Reading a nanobody interface on the helical face of the complex I subunit NDUFA5

The target here is NADH dehydrogenase [ubiquinone] 1 alpha subcomplex subunit 5 (NDUFA5) from Theria, a subunit of mitochondrial complex I. The chemical problem is that the site is mixed. Its helices offer a greasy, aromatic patch (Tyr44, Tyr47, Leu90, Met94, Trp97), but glutamates (Glu78, Glu79, Glu85, Glu87) and a lysine (Lys93) sit close by. A binder has to bury oily side chains in the first without leaving the charges of the second unanswered.

Nothing was tested at the bench: the structures and the effects on binding alike are model predictions.

Target sequence: MAGVLKKTTGLVGLAVCETPRERLRLLYSKILDALEFMPSNAAYRKYTEQITNERLNVVKEETDLQKLEDKLQAGQLEEVILQAENELSLARKMLTWKPWEPLVEEPPANQWKWPL

The binder is a nanobody, and residues are numbered straight along each chain, not by an antibody scheme.

Starting binder sequence: QVQLVETGGGLVQAGGSLRLSCAASGRASNILFMAWFRQAPGTEREFVALITRDGRTFYADSVKGRFVISRDNDKNMAYLQMNSLKSEDTAIYYCGAMRMKTYGDYSDDGQNIYWGQGTQVTVSS

The two are predicted to dock like this:
């Protein structure tokens, strides 16, 4: 049995997650999936992919929840889950906005008439 | 829930500089990122710059090297320093913000972006 059961996180509004390793594995995998749609040289992808892979590897290798919390050094696992959820939200917005793409150059004279 | 007010817009000569400010109020203590978008007449709203709560910055390629975004989390302020302005930068600049999921406030779904009313920047030649 890998894990330590606790009744509370001690933080108002933050419930204990019964399956934090599986939740984190899923969230990190979703972040990596989103990053795959970005150019490999995009700054956001390079930085985020490295950190996400490092954390995913720790989650896959460390089955003891207390040791996992200690290795991640980012608070309780439930806090780390929130961090991952927020990062996934950001990654999805970045896919929409595509800051790595150049601004569309001045359109041809008839672009405002699409399609005539 | 979050109210955003932009200031600092105006008329400026090409090559000049301007600094925009965005003040967030209301439920502004849990903002995941603040961003600037712009919209010129007859175009779609265009991403300009974004700064996360932890200070990571990202820019549209069209403004990279000329614009600098910064943030004061304690005051819930974001700033856009715009240098080497070009006529193509003429637009209404909107501040946007997204709330983060936190352990005290799951009521926001973290999907909505709150927008300010915008501030006009006009770059003359």
């Amino acid at each position: 049995m890998a894990g330590v059961l606790k009744k509370t996180t001690g933080l108002v509004g933050l419930a204990v997650c019964e399956t934090p390793r599986e939740r984190l594995r899923l969230l990190y995998s979703k972040i990596l999936d989103a990053l795959e749609f970005m150019p490999s040289n995009a700054a956001y992808r390079k930085y985020t992919e490295q950190i996400t892979n490092e954390r995913l590897n720790v989650v896959k290798e460390e089955t003891d929840l207390q040791k996992l919390e200690d290795k991640l050094q980012a608070g309780q696992l439930e806090e780390v889950i929130l961090q991952a959820e927020n990062e996934l939200s950001l990654a999805r917005k970045m896919l929409t906005w595509k800051p790595w793409e150049p601004l569309v150059e001045e359109p041809p004279a008839n672009q405002w008439k699409w399609p005539l | 829930q979050v109210q955003l007010v932009e200031t600092g817009g105006g008329l400026v000569q090409a090559g000049g500089s301007l600094r925009l400010s965005c003040a967030a109020s209301g439920r502004a203590s849990n903002i995941l990122f603040m961003a600037w978008f712009r919209q010129a007449p007859g175009t779609e709203r265009e991403f300009v710059a974004l700064i996360t709560r932890d200070g990571r910055t990202f820019y549209a390629d069209s403004v990279k090297g000329r614009f600098v975004i910064s943030r004061d989390n304690d005051k819930n302020m974001a700033y856009l320093q715009m240098n080497s302005l070009k006529s193509e930068d003429t637009a209404i600049y909107y501040c946007g913000a997204m709330r983060m999921k936190t352990y005290g406030d799951y009521s926001d779904d973290g999907q909505n972006i709150y927008w300010g009313q915008g501030t006009q920047v006009t770059v003359s030649s």

In the starting model, binder Phe33 (CDR1) and Leu50 (CDR2) sit against target Leu90 and Trp97. Phe58 (CDR2) covers target Tyr44 and Met94, while Arg56 (CDR2) lies on target Tyr47 and forms a salt bridge with target Glu87. From CDR3, Met98 and Ile113 reach target Lys93, Tyr103 touches target Leu11 and Leu14, and Tyr106 meets target Leu82. Each design below is compared with the parent sequence, meaning the best binder so far.

The first design carries T52S + I113Y, in CDR2 and CDR3. The variant is thought to leave this binder less able to bind the target, so the parent sequence stays. Binder Ile113 had been resting on target Lys93 and Trp97; the tyrosine leaves both for target Trp114. Position 52 had only a marginal contact with target Leu90, and serine has none. The binder also shifts, and its Tyr106 loses target Leu82. A likely reason is that the bulkier, more polar tyrosine doesn't fit where isoleucine did, though the two mutations aren't separated.

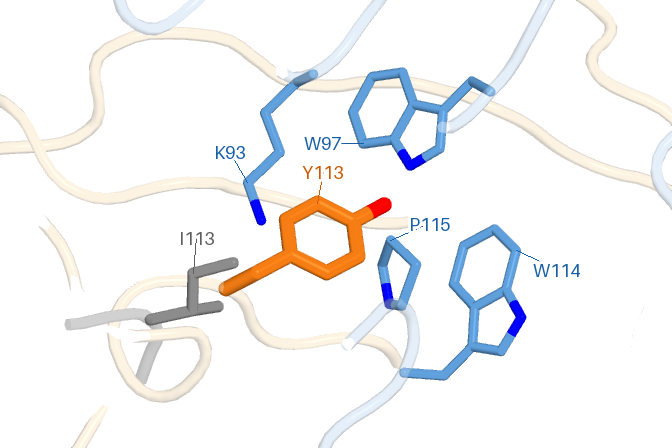
Close-up of I113Y, with the old side chain in gray, the new one in orange and target residues Lys93, Trp97, Trp114 and Pro115 in blue. Each close-up shows one of several predicted models, with close polar atoms joined by dashes; some don't hold up in repeat predictions, and the text doesn't count them.

Next comes T52L + Y59W, both in CDR2. It seems that this pair, when placed in the parent sequence, is strongly unfavorable to predicted binding, and it is dropped. Before the change, binder Thr52 and Tyr59 had only slight contacts, with target Leu90 and Pro99. The model doesn't settle on a reliable placement for the variant, so there are no new contacts to read. Both replacements are larger and greasier, and crowding is possible, but the contacts can't confirm it.

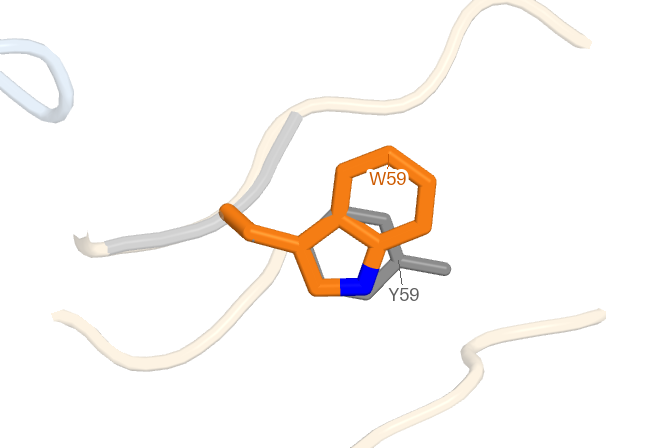
Close-up of Y59W, with the variant laid onto the earlier design's pose and no target residue close enough to be drawn.

R56K is a single mutation in CDR2. Predicted affinity for this variant goes down sharply, and the parent sequence is kept. Binder Arg56 does two jobs: it lies against target Tyr47 and pairs its charge with target Glu87. Lysine keeps the positive charge, yet the model finds no dependable pose for it. Charge alone therefore seems not to be enough; arginine's broader, flatter end group may be what suits a tyrosine beside a glutamate.

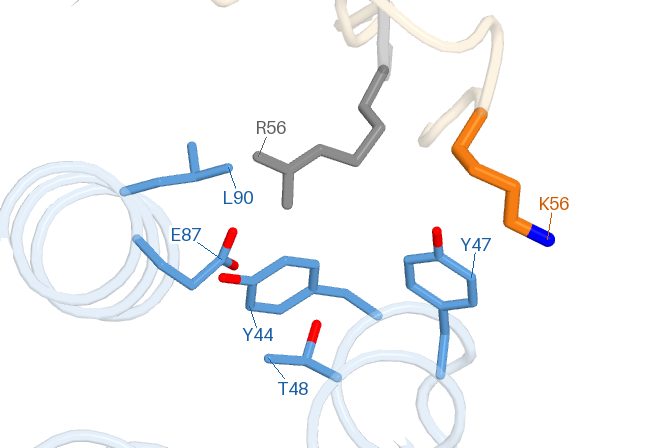
Close-up of R56K near target residues Tyr44, Tyr47, Thr48, Glu87 and Leu90.

F33I + Y103V trims an aromatic ring from CDR1 and another from CDR3. The binder bearing both is predicted to stick to the target worse than the parent sequence, which stands. The direct contacts survive: Ile33 still touches target Leu90 and Trp97 and adds Lys93, and Val103 still touches target Leu11 and Leu14. The losses are elsewhere, as the binder shifts and its Arg56, Tyr106 and Ile113 give up target Tyr47, Leu82 and Trp97. Smaller side chains may hold the binder less firmly in place, but which of the two matters more is unknown.

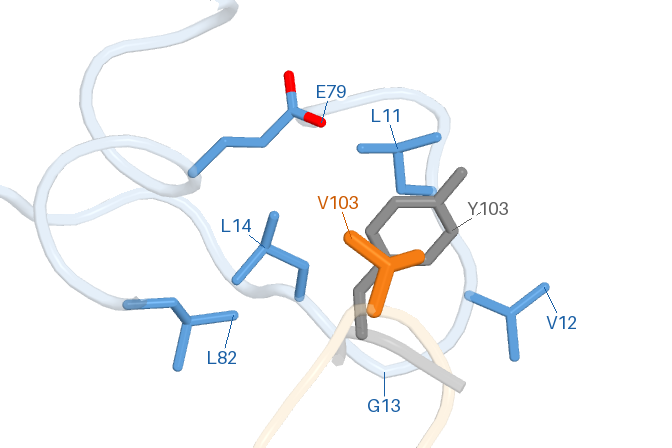
Close-up of Y103V near target residues Leu11, Val12, Gly13, Leu14, Glu79 and Leu82.

K101Q, in CDR3, is tested alone. The variant is thought to leave this binder less able to bind the target, so it isn't carried forward. The hydrogen bond from the backbone of binder residue 101 to target Asn86 is still there, as a backbone bond can be when the side chain changes. What goes is the positive charge, and with a shift in pose binder Arg56 also loses target Tyr47. Giving up a positive charge near target Glu85 is a plausible cost.

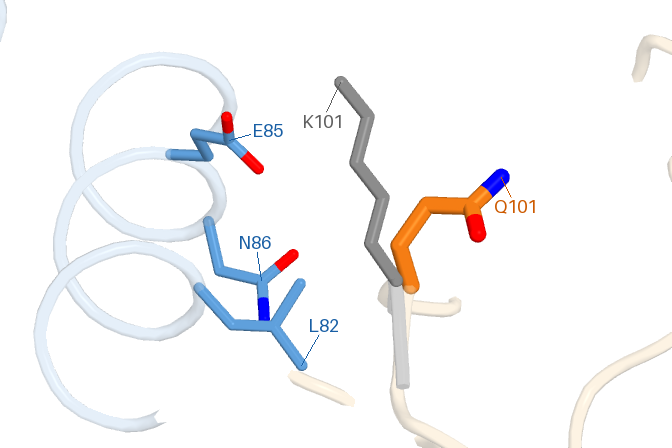
Close-up of K101Q near target residues Leu82, Glu85 and Asn86.

F58L + Y106F changes one residue in CDR2 and one in CDR3. It seems that the pair, when placed in the parent sequence, is unfavorable to predicted binding, and the parent sequence remains. Binder Phe58 had covered target Tyr44 and Met94, whereas leucine keeps only Met94. Phe106 swaps target Leu82 for Val12. A few contacts appear elsewhere, including binder Leu50 with target Met94, but they don't make up the difference. Losing the aromatic ring beside target Tyr44 may be part of the cause, though Y106F could share it.

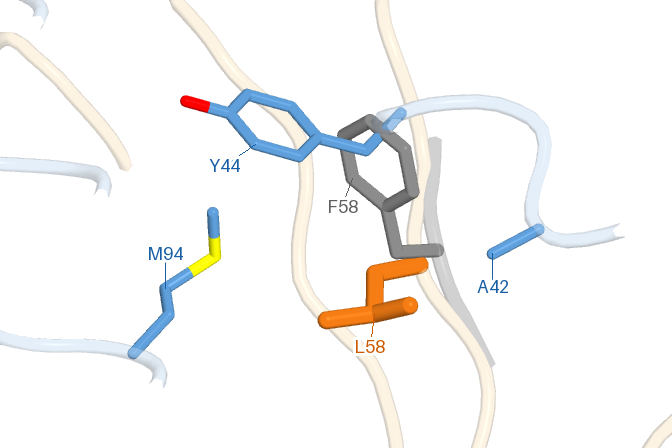
Close-up of F58L, with the old binder laid onto the new pose, near target residues Ala42, Tyr44 and Met94.

L32F + G110T pairs a CDR1 mutation with a CDR3 one. Predicted affinity for this variant goes up, and it becomes the new parent sequence. Binder Leu32 had touched only target Asn86; Phe32 touches Asn86 and Leu90. Residue 110 goes from a faint contact with target Ser89 to none, and binder Arg56 loses Tyr47 as the pose moves. The larger greasy surface at position 32 is the likelier source of the gain, but the two mutations were never tried apart.

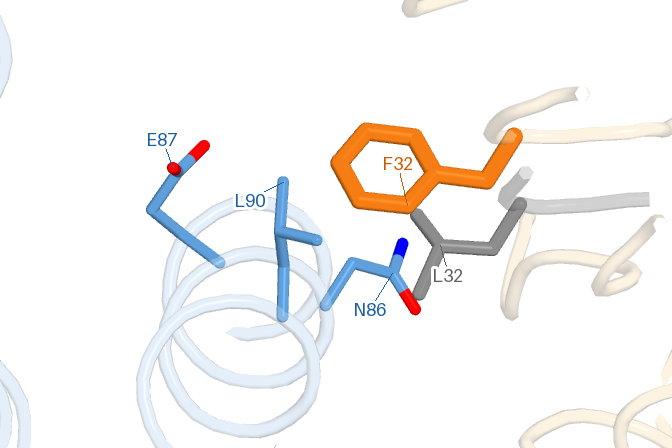
Close-up of L32F near target residues Asn86, Glu87 and Leu90.

F58R returns to CDR2, alone. The binder bearing it is predicted to stick to the target much worse than the parent sequence, so it is rejected. Phe58 was sitting on target Tyr44 and Met94, and the model offers no trustworthy pose once arginine replaces it. Putting a charged side chain where an oily one was buried is a reasonable explanation.

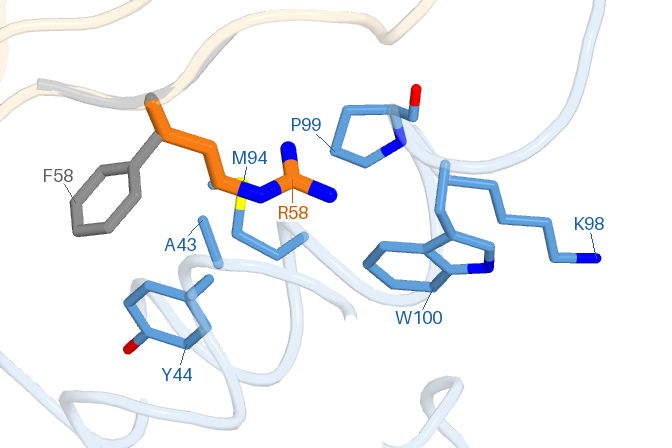
Close-up of F58R, laid onto the earlier design's pose, near target residues Ala43, Tyr44, Met94, Lys98, Pro99 and Trp100.

K101R + Y103R places two arginines in CDR3. The variant is thought to leave this binder about as able to bind the target as before, and the parent sequence is retained. In that parent, binder Lys101 rests on target Leu82 and forms a salt bridge with Glu85; Arg101 keeps Leu82 and the backbone bond to Asn86 but loses the salt bridge. Arg103 leaves target Leu11 and Leu14, and gains a hydrogen bond to Gln76 and a salt bridge with Glu79. One ionic contact is lost and another gained, which would fit a level result.

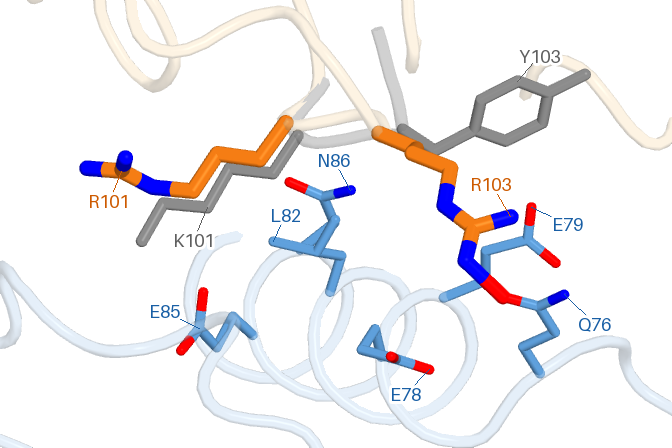
Close-up of K101R and Y103R, with the old binder laid onto the new pose, near target residues Gln76, Glu78, Glu79, Leu82, Glu85 and Asn86.

F33Q + K101R combines CDR1 and CDR3. It seems that the pair, when placed in the parent sequence, is strongly unfavorable to predicted binding, and it goes no further. Binder Phe33 had been set against target Leu90, Lys93 and Trp97, and no reliable pose is found for the variant. K101R was also present in the previous, roughly neutral design, so suspicion falls on putting polar glutamine in a greasy spot, without proving it.

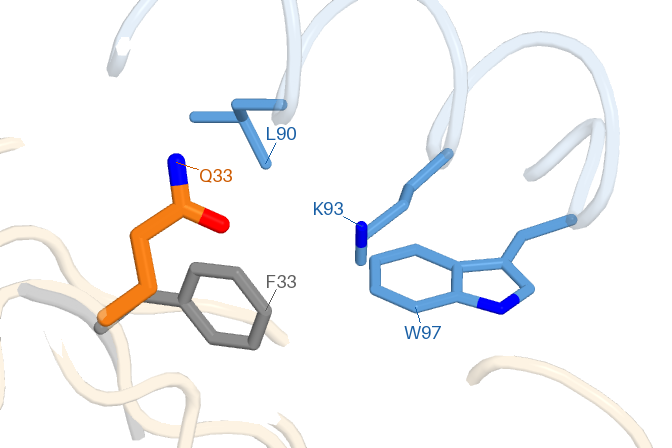
Close-up of F33Q, laid onto the earlier design's pose, near target residues Leu90, Lys93 and Trp97.

F58W + Y103R joins a larger aromatic in CDR2 to an arginine in CDR3. Predicted affinity for this variant goes up, and it becomes the parent sequence. Trp58 covers target Ala43, Tyr44, Tyr47 and Met94, where phenylalanine reached only Tyr44 and Met94. Arg103 trades target Leu11 and Leu14 for a hydrogen bond to Gln76 and salt bridges with Glu78 and Glu79. Binder Arg56 is back on target Tyr47. More aromatic surface and a well-matched charge both look helpful, but their shares can't be separated.

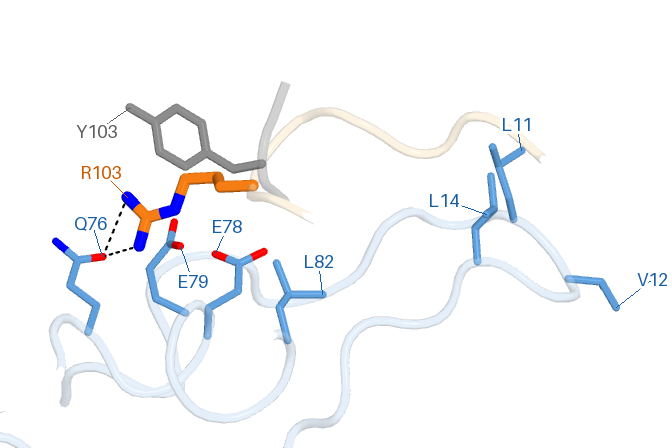
Close-up of Y103R near target residues Leu11, Val12, Leu14, Gln76, Glu78, Glu79 and Leu82.

M98F + K101N alters two CDR3 positions. The binder bearing both is predicted to stick to the target much worse than the parent sequence, which is kept. Phe98 holds target Lys93 and adds Ser89, so that side looks no poorer on paper. Asn101 keeps the backbone bond to target Asn86 but loses Leu82 and the salt bridge with Glu85. Binder Arg103 also lets go of target Gln76 and Glu78. Loss of the lysine's charge and length is a likely contributor, though M98F can't be cleared.

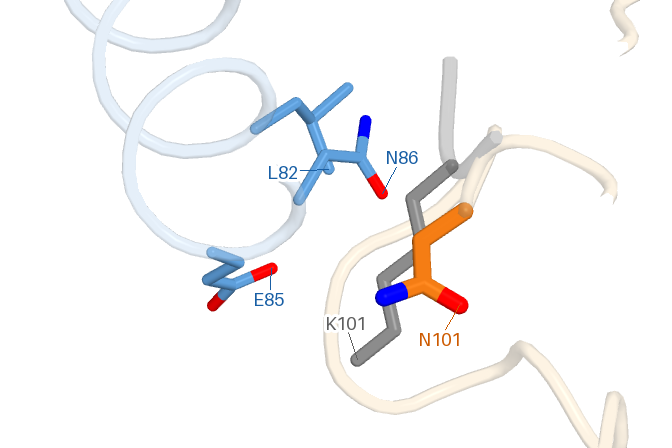
Close-up of K101N near target residues Leu82, Glu85 and Asn86.

G104D is a lone CDR3 mutation. The variant is thought to leave this binder about as able to bind the target, so the parent sequence doesn't change. Neither glycine nor aspartate has a steady contact with the target, and although the pose shifts, a small effect is unsurprising at a position that touches nothing.

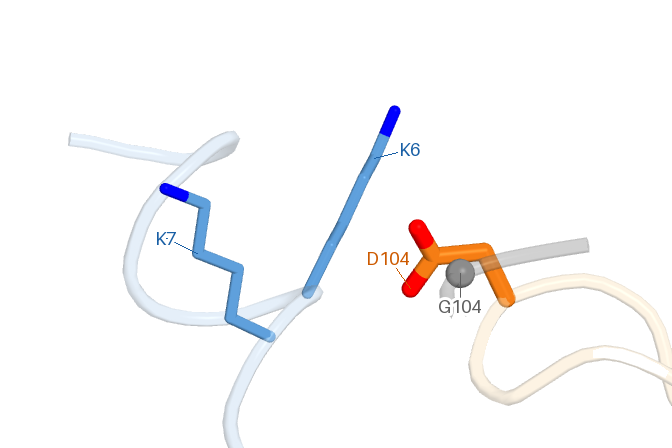
Close-up of G104D near target residues Lys6 and Lys7.

R56H + K101L removes a basic side chain from CDR2 and another from CDR3. It seems that the pair, when placed in the parent sequence, is strongly unfavorable to predicted binding, and it is set aside. Binder Arg56 had paired with target Glu87 and Lys101 with Glu85, and the model gives no firm pose without them. Leucine can't form a salt bridge, and histidine is at best a weaker positive charge, so unanswered glutamates are the probable trouble.

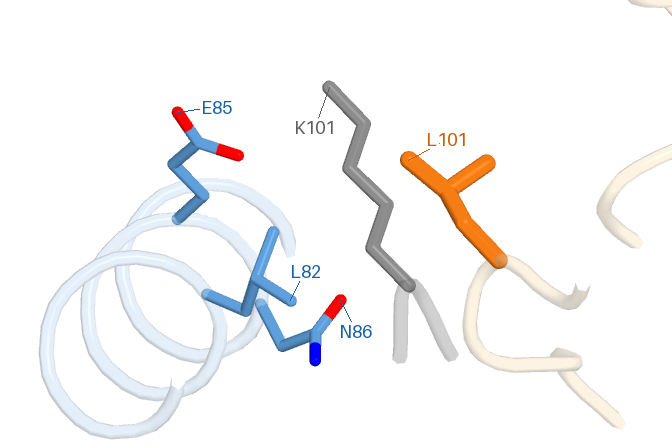
Close-up of K101L, laid onto the earlier design's pose, near target residues Leu82, Glu85 and Asn86.

W58Y + I113Q touches CDR2 and CDR3. Predicted affinity for this variant goes down sharply, and the parent sequence holds. Tyr58 still covers target Ala43, Tyr44 and Met94 but loses Tyr47. Gln113 gains a hydrogen bond to target Lys93 yet gives up Trp97. The salt bridges from binder Lys101 to Glu85 and from Arg103 to Glu78 vanish too. Less greasy surface at both positions may be to blame, in unknown proportion.

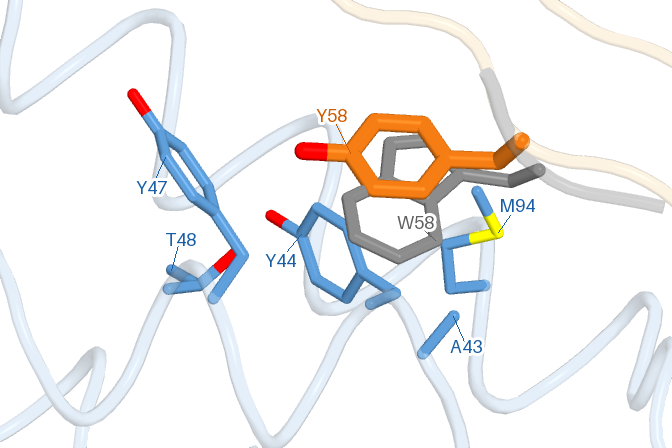
Close-up of W58Y near target residues Ala43, Tyr44, Tyr47, Thr48 and Met94.

M98Q, in CDR3, stands alone. The binder bearing it is predicted to stick to the target better than the parent sequence, and it is carried forward. Binder Met98 had rested on target Lys93; Gln98 instead makes hydrogen bonds to both Ser89 and Lys93. A polar side chain plausibly suits these two polar neighbors better than an oily one, and since nothing else was mutated, the predicted gain belongs to this change.

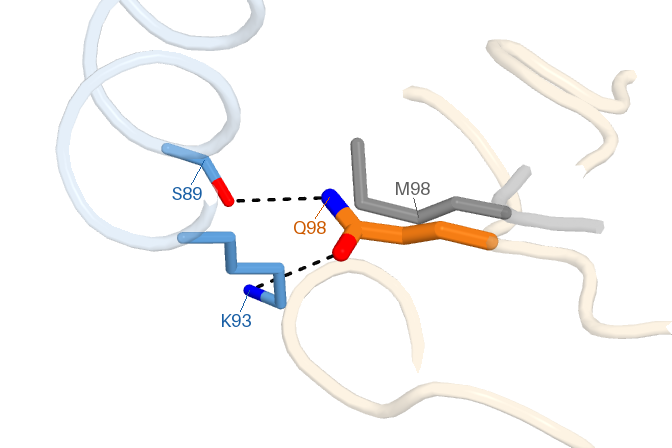
Close-up of M98Q near target residues Ser89 and Lys93.

T102W + R103L changes neighboring CDR3 residues. The variant is thought to leave this binder much less able to bind the target, so the parent sequence stays. Position 102 has only a glancing contact with target Leu82 before and after. Arg103, however, had bonded to target Gln76, paired with Glu78 and lain along Glu79; leucine keeps none of that and just grazes Leu82. Swapping a charge for grease beside glutamates is the likely fault, though the bulky Trp102 may add to it.

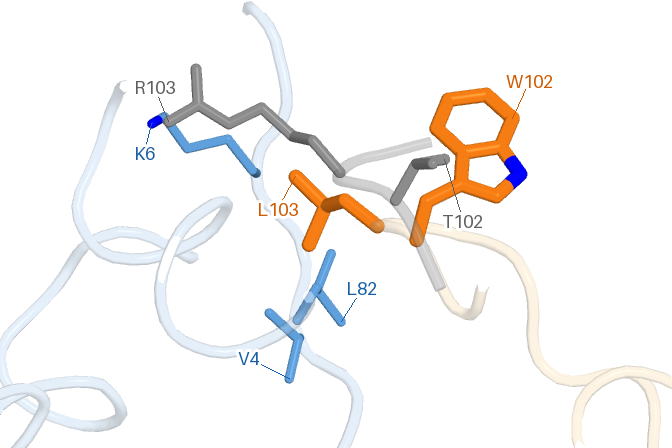
Close-up of T102W and R103L, with the old binder laid onto the new pose, near target residues Val4, Lys6 and Leu82.

The best binder overall is therefore the one completed by M98Q, which carries L32F + F58W + M98Q + Y103R + G110T relative to the start. Its predicted affinity is far better than the starting binder's, and the model is confident of its interface.

Final binder sequence: QVQLVETGGGLVQAGGSLRLSCAASGRASNIFFMAWFRQAPGTEREFVALITRDGRTWYADSVKGRFVISRDNDKNMAYLQMNSLKSEDTAIYYCGAQRMKTRGDYSDDTQNIYWGQGTQVTVSS

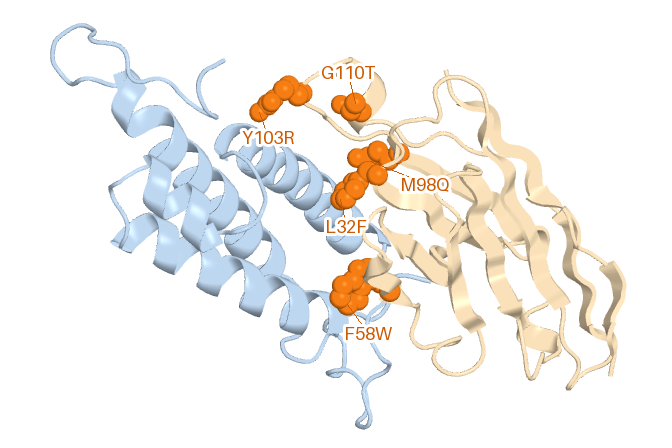
The whole final complex, with the target in pale blue, the binder in pale orange and the side chains that differ from the start shown as orange spheres.

So what does this target want? The predictions favor a greasy, largely aromatic core ringed by well-placed polar and positive groups. At binder position 58, a large aromatic looks best: tryptophan is in the final binder, while arginine alone is strongly disfavored, and leucine and tyrosine each fared worse in paired designs. Position 33 appears to want phenylalanine against target Leu90 and Trp97, and position 113 an oily side chain such as isoleucine, though every change at either came with a partner. Phenylalanine at 32 looks useful, with the same caution.

Around that core, the glutamates call for positive charge. Arginine at 56 is the clearest case, since even lysine is predicted to cost a great deal. Position 101 favors a basic residue: glutamine alone does worse, and arginine appears tolerable. Arginine at 103 suits target Gln76, Glu78 and Glu79, but it was only ever tried with a partner. At 98, glutamine matches target Ser89 and Lys93 better than methionine does.

The things to avoid, on these predictions, are charged or polar side chains in the greasy core, oily ones facing the glutamates, and bulk added at 52 and 59, where the one attempt went badly. Position 104 seems free to vary, at least to aspartate.